The target was ribosome-binding factor A from an unclassified Candidatus Omnitrophota.

Target sequence: MSRLERVAQQLKREISKILLSEVQDPRIGFLTVTNVKVSPDLRVAKVYYTILGDEKLRESTQEGLESATRYIRRLVAHRMKIKFIPEIRFYFDSELTRRLKVDKILDELRDETMEFDKEEDSSEQ

Starting minibinder sequence: QSERLEILQRLAHEKIQPYVEKGKVTPELKKLYKSFQLHVIDGNEDEAEEALKKIIKELKKLQ

In silico complex, binder last:
């Protein structure tokens, strides 16, 4: 694993935890960080995310993330030992909408959903 | 990222999404989702699956 990949994975982990536990902005909906890409010079971190909800929640989430960026960057600085803190930029990740892969995953999820429903029903014999 | 965790995450998304859209999100559902996400971040596959089962059970109460 390259240094760049290791830094990106660390950022993904820490930013995800910060967003779950340290940011209390009501504009930010149910958010998942899906990927982090760090520039080769370590000056910029592009943080890709998805949310649960509609377009209005997506817009409000982006506004909340942008207003919290300075706070998030400061918390990252405390949690990570890197030589300098990259600028953090948030982008909505449309990769979850890639239909071919999503269709395959939905078929697998239906099988697991049936197992979850069966497990709950069978406990009531 | 394990494939099992990725599948669990997408299942959680698919199950929860309609309730968020309808405004039927409770404090308990938020708590369960946070717990689930922390397990996914930490790579705890069994714990993530158990948390997802609790989410599904909670969603059935909201039908």
């Amino acid at each position: 694993m390259s240094r760049l990949e290791r830094v990106a994975q660390q950022l993904k982990r820490e930013i995800s935890k910060i967003l779950l536990s340290e940011v209390q902005d009501p504009r930010i909906g149910f958010l998942t960080v899906t990927n982090v890409k760090v520039s080769p010079d370590l000056r910029v971190a592009k943080v890709y995310y998805t949310i649960l909800g509609d377009e209005k929640l997506r817009e409000s989430t982006q506004e909340g993330l942008e207003s919290a960026t300075r706070y998030i960057r400061r918390l990252v600085a405390h949690r990570m030992k890197i030589k300098f803190i990259p600028e953090i930029r948030f982008y909505f990740d449309s990769e979850l909408t890639r239909r071919l892969k999503v269709d395959k995953i939905l078929d697998e999820l239906r099988d697991e959903t049936m197992e979850f429903d069966k497990e709950e029903d069978s406990s009531e014999q | 990222q394990s494939e099992r965790l990725e599948i669990l995450q997408r299942l959680a998304h698919e199950k929860i999404q309609p309730y968020v859209e309808k405004g039927k999100v409770t404090p308990e559902l938020k708590k369960l989702y946070k717990s689930f996400q922390l397990h996914v971040i930490d790579g705890n596959e069994d714990e993530a699956e158990e948390a997802l089962k609790k989410i599904i059970k909670e969603l059935k109460k909201l039908q």

All structures and outcomes described here were predicted computationally, and none was measured.

## Step 1: position 13

In silico, mutating binder His13 to Asp greatly improved affinity over the starting design, and the variant became the template for further mutations. Both residues, in helix 1, lay against target Leu52, so the local contact did not explain the gain. The binder shifted: its Ile7 met target Ile105, its Glu49 met target Phe116, and its Lys15 formed a salt bridge with target Asp117, while its Val20 left target Phe30.

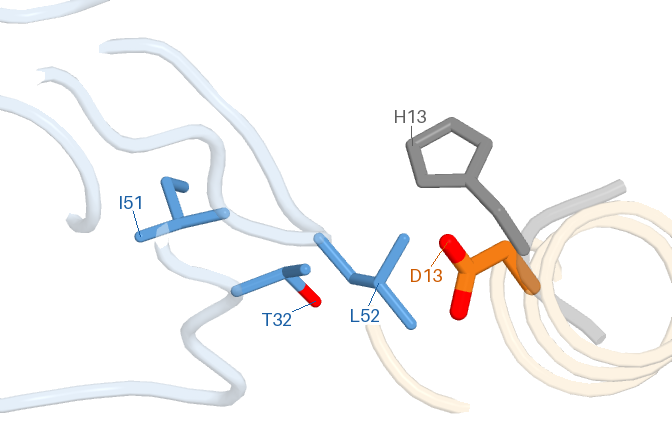
His13 to Asp beside target Thr32, Ile51 and Leu52, with the old side chain gray, the new one orange and target residues blue. Here and below, any dashes link polar atoms that lie close in one sampled model; the description keeps to bonds found in a majority of the models.

## Step 2: position 25

With Val25 changed to Thr, the binder was predicted to bind better, and the mutation was kept. This loop position touched target Phe30 before and after. Binder Val20 and Leu29 now joined it there, and binder Lys30 hydrogen-bonded to the backbone of target Ile28, although the contact with target Ile105 was lost. The similarly shaped but more polar threonine may have helped by resettling its neighbors.

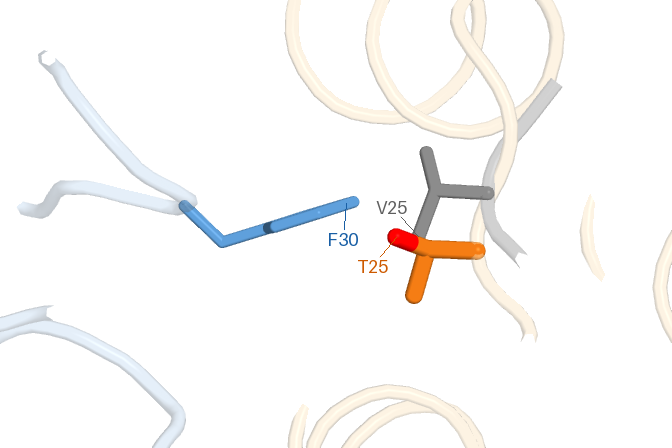
Val25 to Thr beside target Phe30.

## Step 3: positions 17 and 29

Introduced together, Gln17 to Asn and Leu29 to Tyr were a large setback for predicted binding and were discarded. Binder Asn17 stayed against target Leu52 and added a hydrogen bond to the backbone of target Gly53. However, binder Tyr29, in helix 2, lost leucine's contact with target Phe30, as did binder Ile16. Poorer burial of that ring may have outweighed the added polar contacts, but neither mutation was tested alone.

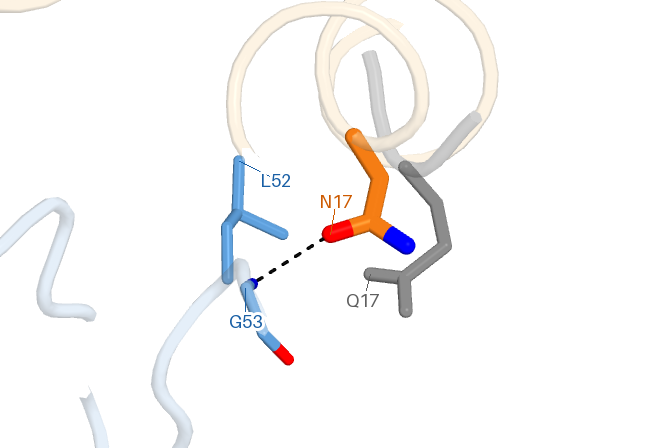
Gln17 to Asn beside target Leu52 and Gly53.

## Step 4: position 38

The computed verdict on Leu38 to Ala was reduced binding, so the template kept leucine. From helix 2, leucine had reached target Lys17 and Leu20, whereas alanine only grazed Leu20. A methyl group was probably too short to cover this nonpolar surface.

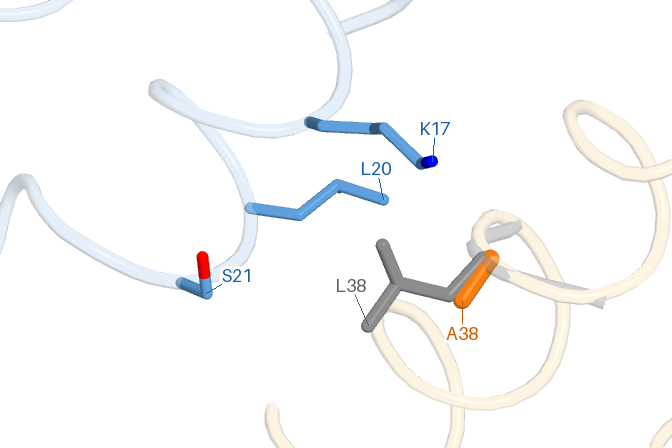
Leu38 to Ala beside target Lys17, Leu20 and Ser21.

## Step 5: position 34

The modelled affinity of the Lys34 to Ile variant declined relative to the template, which was retained. Both side chains rested on target Leu20, but the binder moved and its Lys30 lost contact with target Gly29. The rigid, branched isoleucine may have fitted this part of helix 2 less well than a flexible chain.

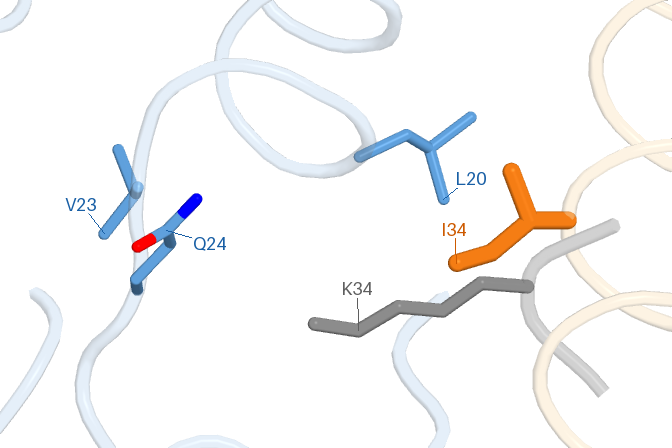
Lys34 to Ile beside target Leu20, Val23 and Gln24.

## Step 6: positions 9, 33 and 37

With Gln9 to His, Tyr33 to Trp and Gln37 to Met, the binder was expected to bind better, and all three entered the template. Binder His9 packed against and hydrogen-bonded to target Thr32, which glutamine had only brushed. Binder Trp33 kept target Phe30 and also reached Leu20 and Leu31, while binder Met37 stayed on target Leu20. Positions 33 and 37 gave up their hydrogen bonds to the target, leaving helix 2 more hydrophobic opposite a nonpolar patch. No single mutation could be credited.

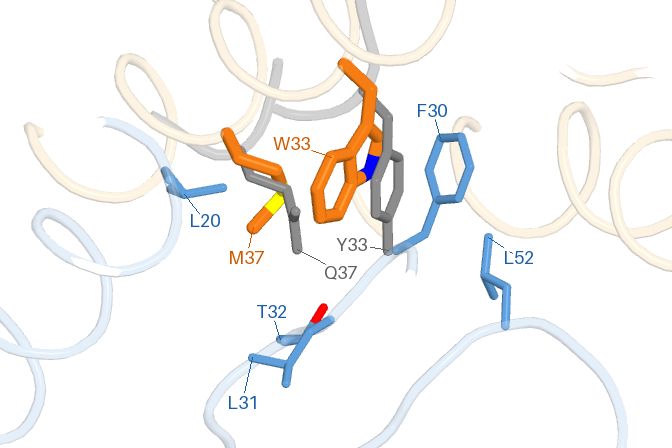
Tyr33 to Trp and Gln37 to Met beside target Leu20, Phe30, Leu31, Thr32 and Leu52.

## Step 7: positions 17, 33 and 38

In combination, Gln17 to Leu, Trp33 to Met and Leu38 to Asp were a severe setback for predicted binding and were dropped. The variant could not be placed reliably, so its contacts were unknown. Plausibly, putting a charge where leucine had covered target Leu20, while removing the ring beside target Phe30, disrupted the hydrophobic center of the interface.

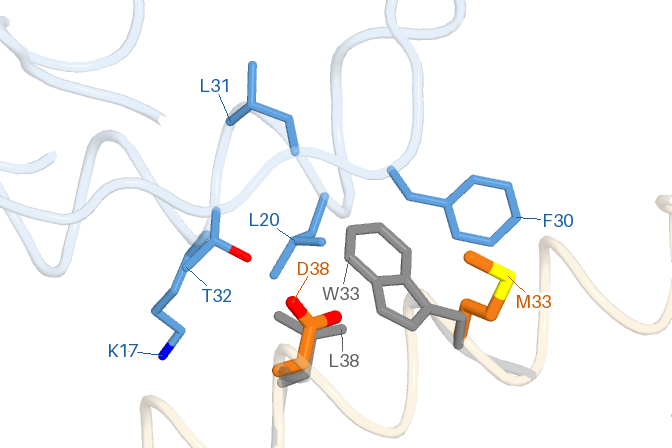
Trp33 to Met and Leu38 to Asp, overlaid on the template's pose, with target Lys17, Leu20, Phe30, Leu31 and Thr32.

## Step 8: position 33

For the reversion of Trp33 to Tyr, the computed verdict was essentially unchanged binding, and tryptophan stayed. Tyrosine held target Phe30 but not Leu20 or Leu31, while binder Lys34 gained a hydrogen bond to the backbone of target Val23. Tryptophan's wider reach therefore seemed unnecessary for the gain in step 6.

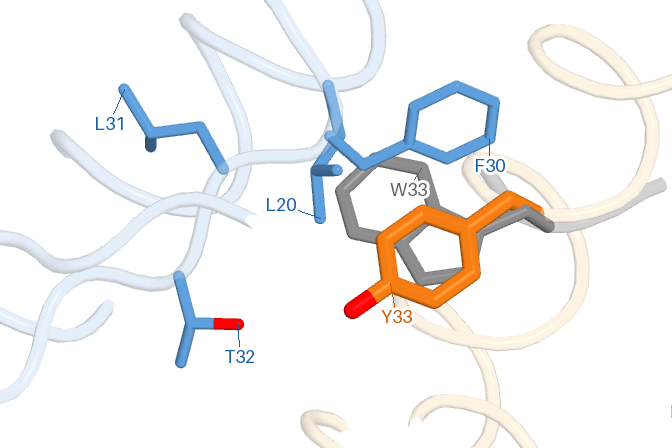
Trp33 to Tyr beside target Leu20, Phe30, Leu31 and Thr32.

## Step 9: position 10

In silico, the Arg10 to Glu variant's affinity was on par with the template, and it was not adopted. In helix 1, arginine had sat near the like charge of target Arg99. Glutamate removed that pairing but found no stable partner, suggesting that the repulsion had cost little.

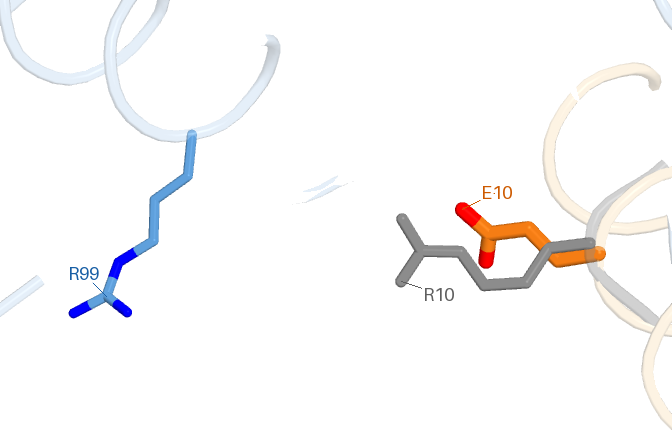
Arg10 to Glu beside target Arg99.

## Step 10: positions 13, 34 and 41

Given Asp13 to Leu, Lys34 to Glu and Ile41 to Val, the binder was predicted to bind about equally well, and the template stood. Binder Leu13 still met target Leu52, and binder Glu34 still met target Leu20. Binder Val41 lay against target Arg13, Ser16 and Lys17 without the earlier backbone hydrogen bond to Arg13, and binder Trp33 lost target Leu20 and Leu31. Unless opposing effects cancelled, neither position 13 nor 34 required its charge.

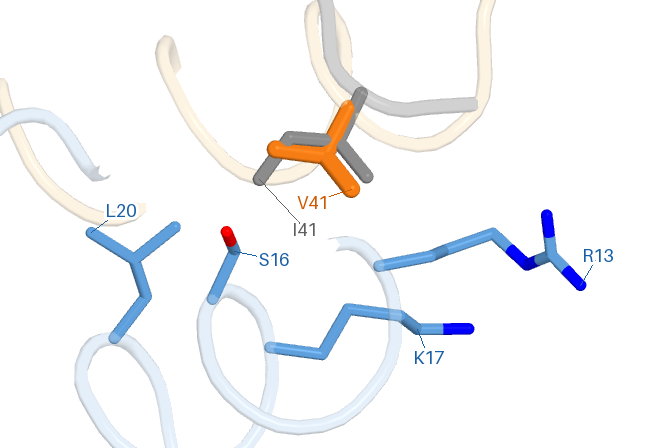
Ile41 to Val beside target Arg13, Ser16, Lys17 and Leu20.

## Step 11: position 29

Introduced alone, Leu29 to His was neutral for modelled binding and was not kept. Histidine only skimmed target Phe30, where leucine had packed. New contacts from binder Val20 and Glu21 to target Gly53 may have compensated.

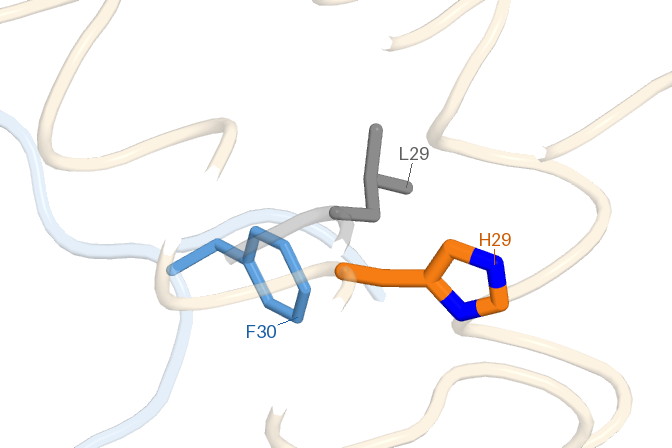
Leu29 to His beside target Phe30.

## Step 12: positions 16, 24 and 29

The predicted verdict on Ile16 to Val, Lys24 to Phe and Leu29 to Arg was greatly reduced binding, and the set was rejected. Phe24 in the binder's loop gained contact with target Phe30, but binder positions 16, 25 and 29 all lost it, with the shorter Val16 retaining only target Leu52. Binder Glu21 also approached the like-charged target Asp54. The added ring apparently could not replace the lost packing.

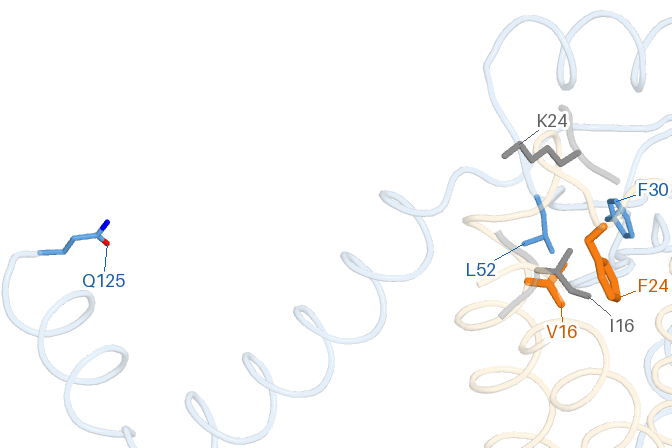
Ile16 to Val and Lys24 to Phe beside target Phe30, Leu52 and Gln125.

## Step 13: positions 29 and 33

For Leu29 to Tyr with Trp33 to Leu, computed affinity fell far below that of the template, which was retained. No reliable bound arrangement emerged. Both original side chains had lain against target Phe30, so changing their shapes together may have spoiled the fit around it.

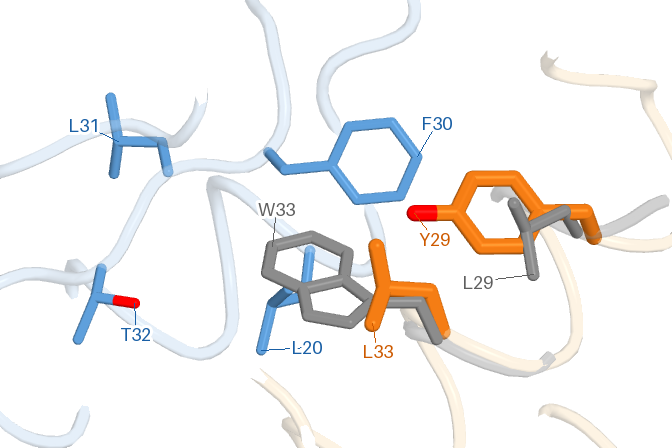
Trp33 to Leu and Leu29 to Tyr, overlaid on the template's pose, with target Leu20, Phe30, Leu31 and Thr32.

## Step 14: positions 21 and 24

With Glu21 to Pro and Lys24 to Arg, the binder was expected to bind worse, and neither was kept. Neither original residue had steadily touched the target; arginine did not either, and proline only grazed target Gly53. The binder nevertheless shifted, and its Leu29 left target Phe30, perhaps because proline distorted the end of helix 1.

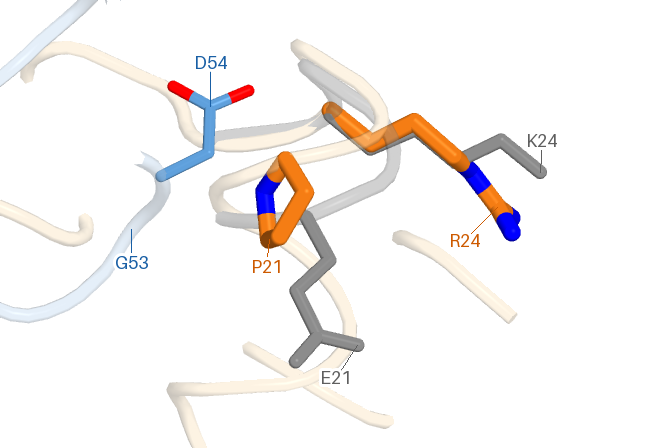
Glu21 to Pro and Lys24 to Arg beside target Gly53 and Asp54, with the template overlaid on the new pose.

## Step 15: positions 21 and 41

Together, Glu21 to Ser and Ile41 to Glu were a setback for predicted binding and were discarded. Binder position 21 still made no lasting contact. Binder Glu41 stayed against target Ser16 and Lys17 but lost the backbone hydrogen bond to target Arg13. It formed no salt bridge, suggesting that this site suited a nonpolar side chain despite the positive charges nearby.

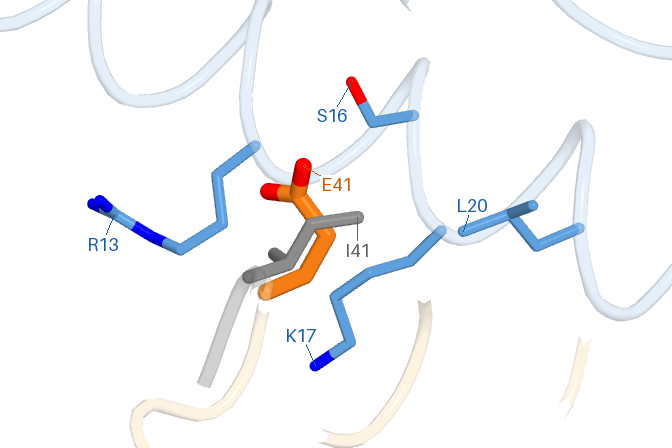
Ile41 to Glu beside target Arg13, Ser16, Lys17 and Leu20.

## Step 16: positions 30 and 51

The computed verdict on Lys30 to Val with Ala51 to Gly was improved binding, and both joined the template. Binder Val30 remained against target Gly29 and Phe30. The hydrogen bond to the backbone of target Ile28 passed from binder position 30 to Lys34, which also reached target Gly29, while binder His9 lost its bond to target Thr32. Position 51, in helix 3, had no stable target contact, making valine the likelier, though unproven, contributor.

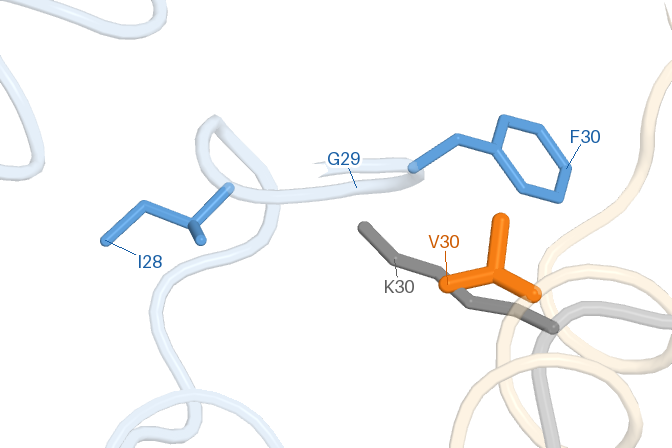
Lys30 to Val beside target Ile28, Gly29 and Phe30.

## Step 17: position 29

In silico, the Leu29 to Lys variant's affinity declined sharply, and the template kept leucine. Lysine scarcely reached target Phe30, and binder Lys34 lost target Gly29. Because histidine had loosened the Phe30 contact without penalty in the previous template, lysine's positive charge may have been the greater problem.

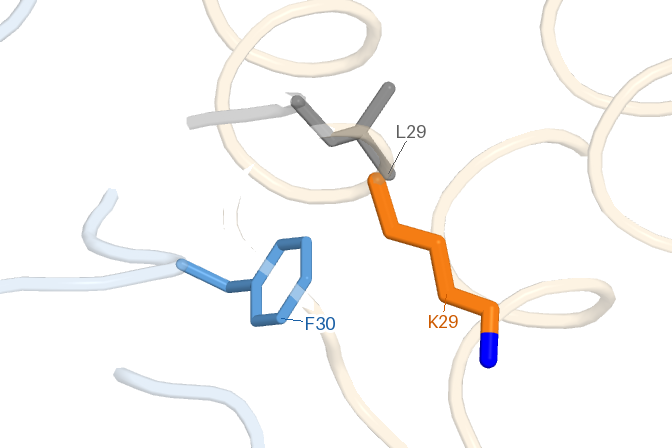
Leu29 to Lys beside target Phe30.

## Step 18: positions 33 and 34

With Trp33 to Tyr and Lys34 to Pro, the binder was predicted to bind far worse, and the pair was rejected. Binder Tyr33 kept target Phe30 and hydrogen-bonded to target Thr32. Binder Pro34 kept target Leu20 but lost Ile28 and Gly29, and binder Ile16 and Val30 both left target Phe30. Tyrosine had been tolerated in step 8, so distortion of helix 2 by proline was the more probable cause.

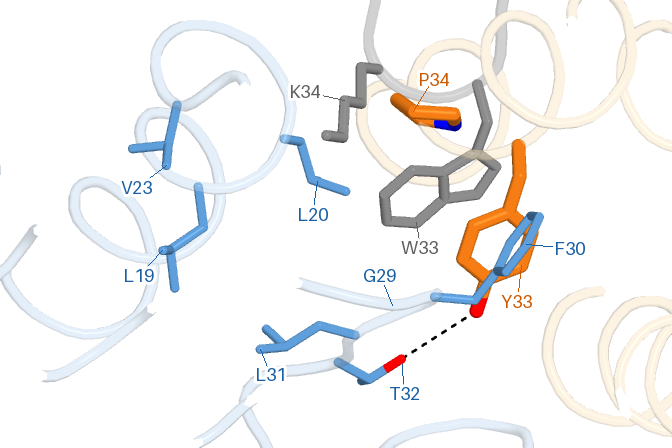
Trp33 to Tyr and Lys34 to Pro beside target Leu19, Leu20, Val23, Gly29, Phe30, Leu31 and Thr32.

## Final design

The best design came from step 16 and was predicted to bind far better than the start, with a confidently modelled interface. It carried Gln9 to His, His13 to Asp, Val25 to Thr, Lys30 to Val, Tyr33 to Trp, Gln37 to Met and Ala51 to Gly.

Final sequence: QSERLEILHRLADEKIQPYVEKGKTTPELVKLWKSFMLHVIDGNEDEAEEGLKKIIKELKKLQ

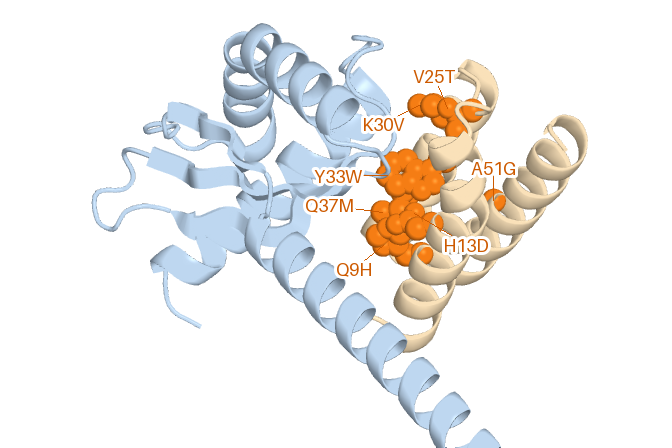
The final complex, with the target pale blue, the binder pale orange and side chains that differ from the start as orange spheres.

## What the predictions favored

The predictions favored a largely nonpolar binder face over target Phe30, Leu20 and Leu52. Binder Ile16, Val20, Thr25, Leu29, Val30 and an aromatic residue at 33, either Trp or Tyr, surrounded target Phe30. Binder Met37, a full-sized Leu38 and a flexible side chain at 34 covered target Leu20. Beside target Leu52, binder position 13 did much better as Asp than His, although Leu was tolerated in combination. Near target Arg13 and Lys17, the favored designs had Ile or Val at 41, and the final design kept salt bridges from binder Asp42, which was never varied.

The predictions disfavored Lys at binder position 29, Ile at 34 and Ala at 38. On the weaker evidence of combined mutations, they also disfavored Arg or Tyr at 29, nonaromatic residues at 33, acidic residues at 38 or 41, and proline in either interface helix.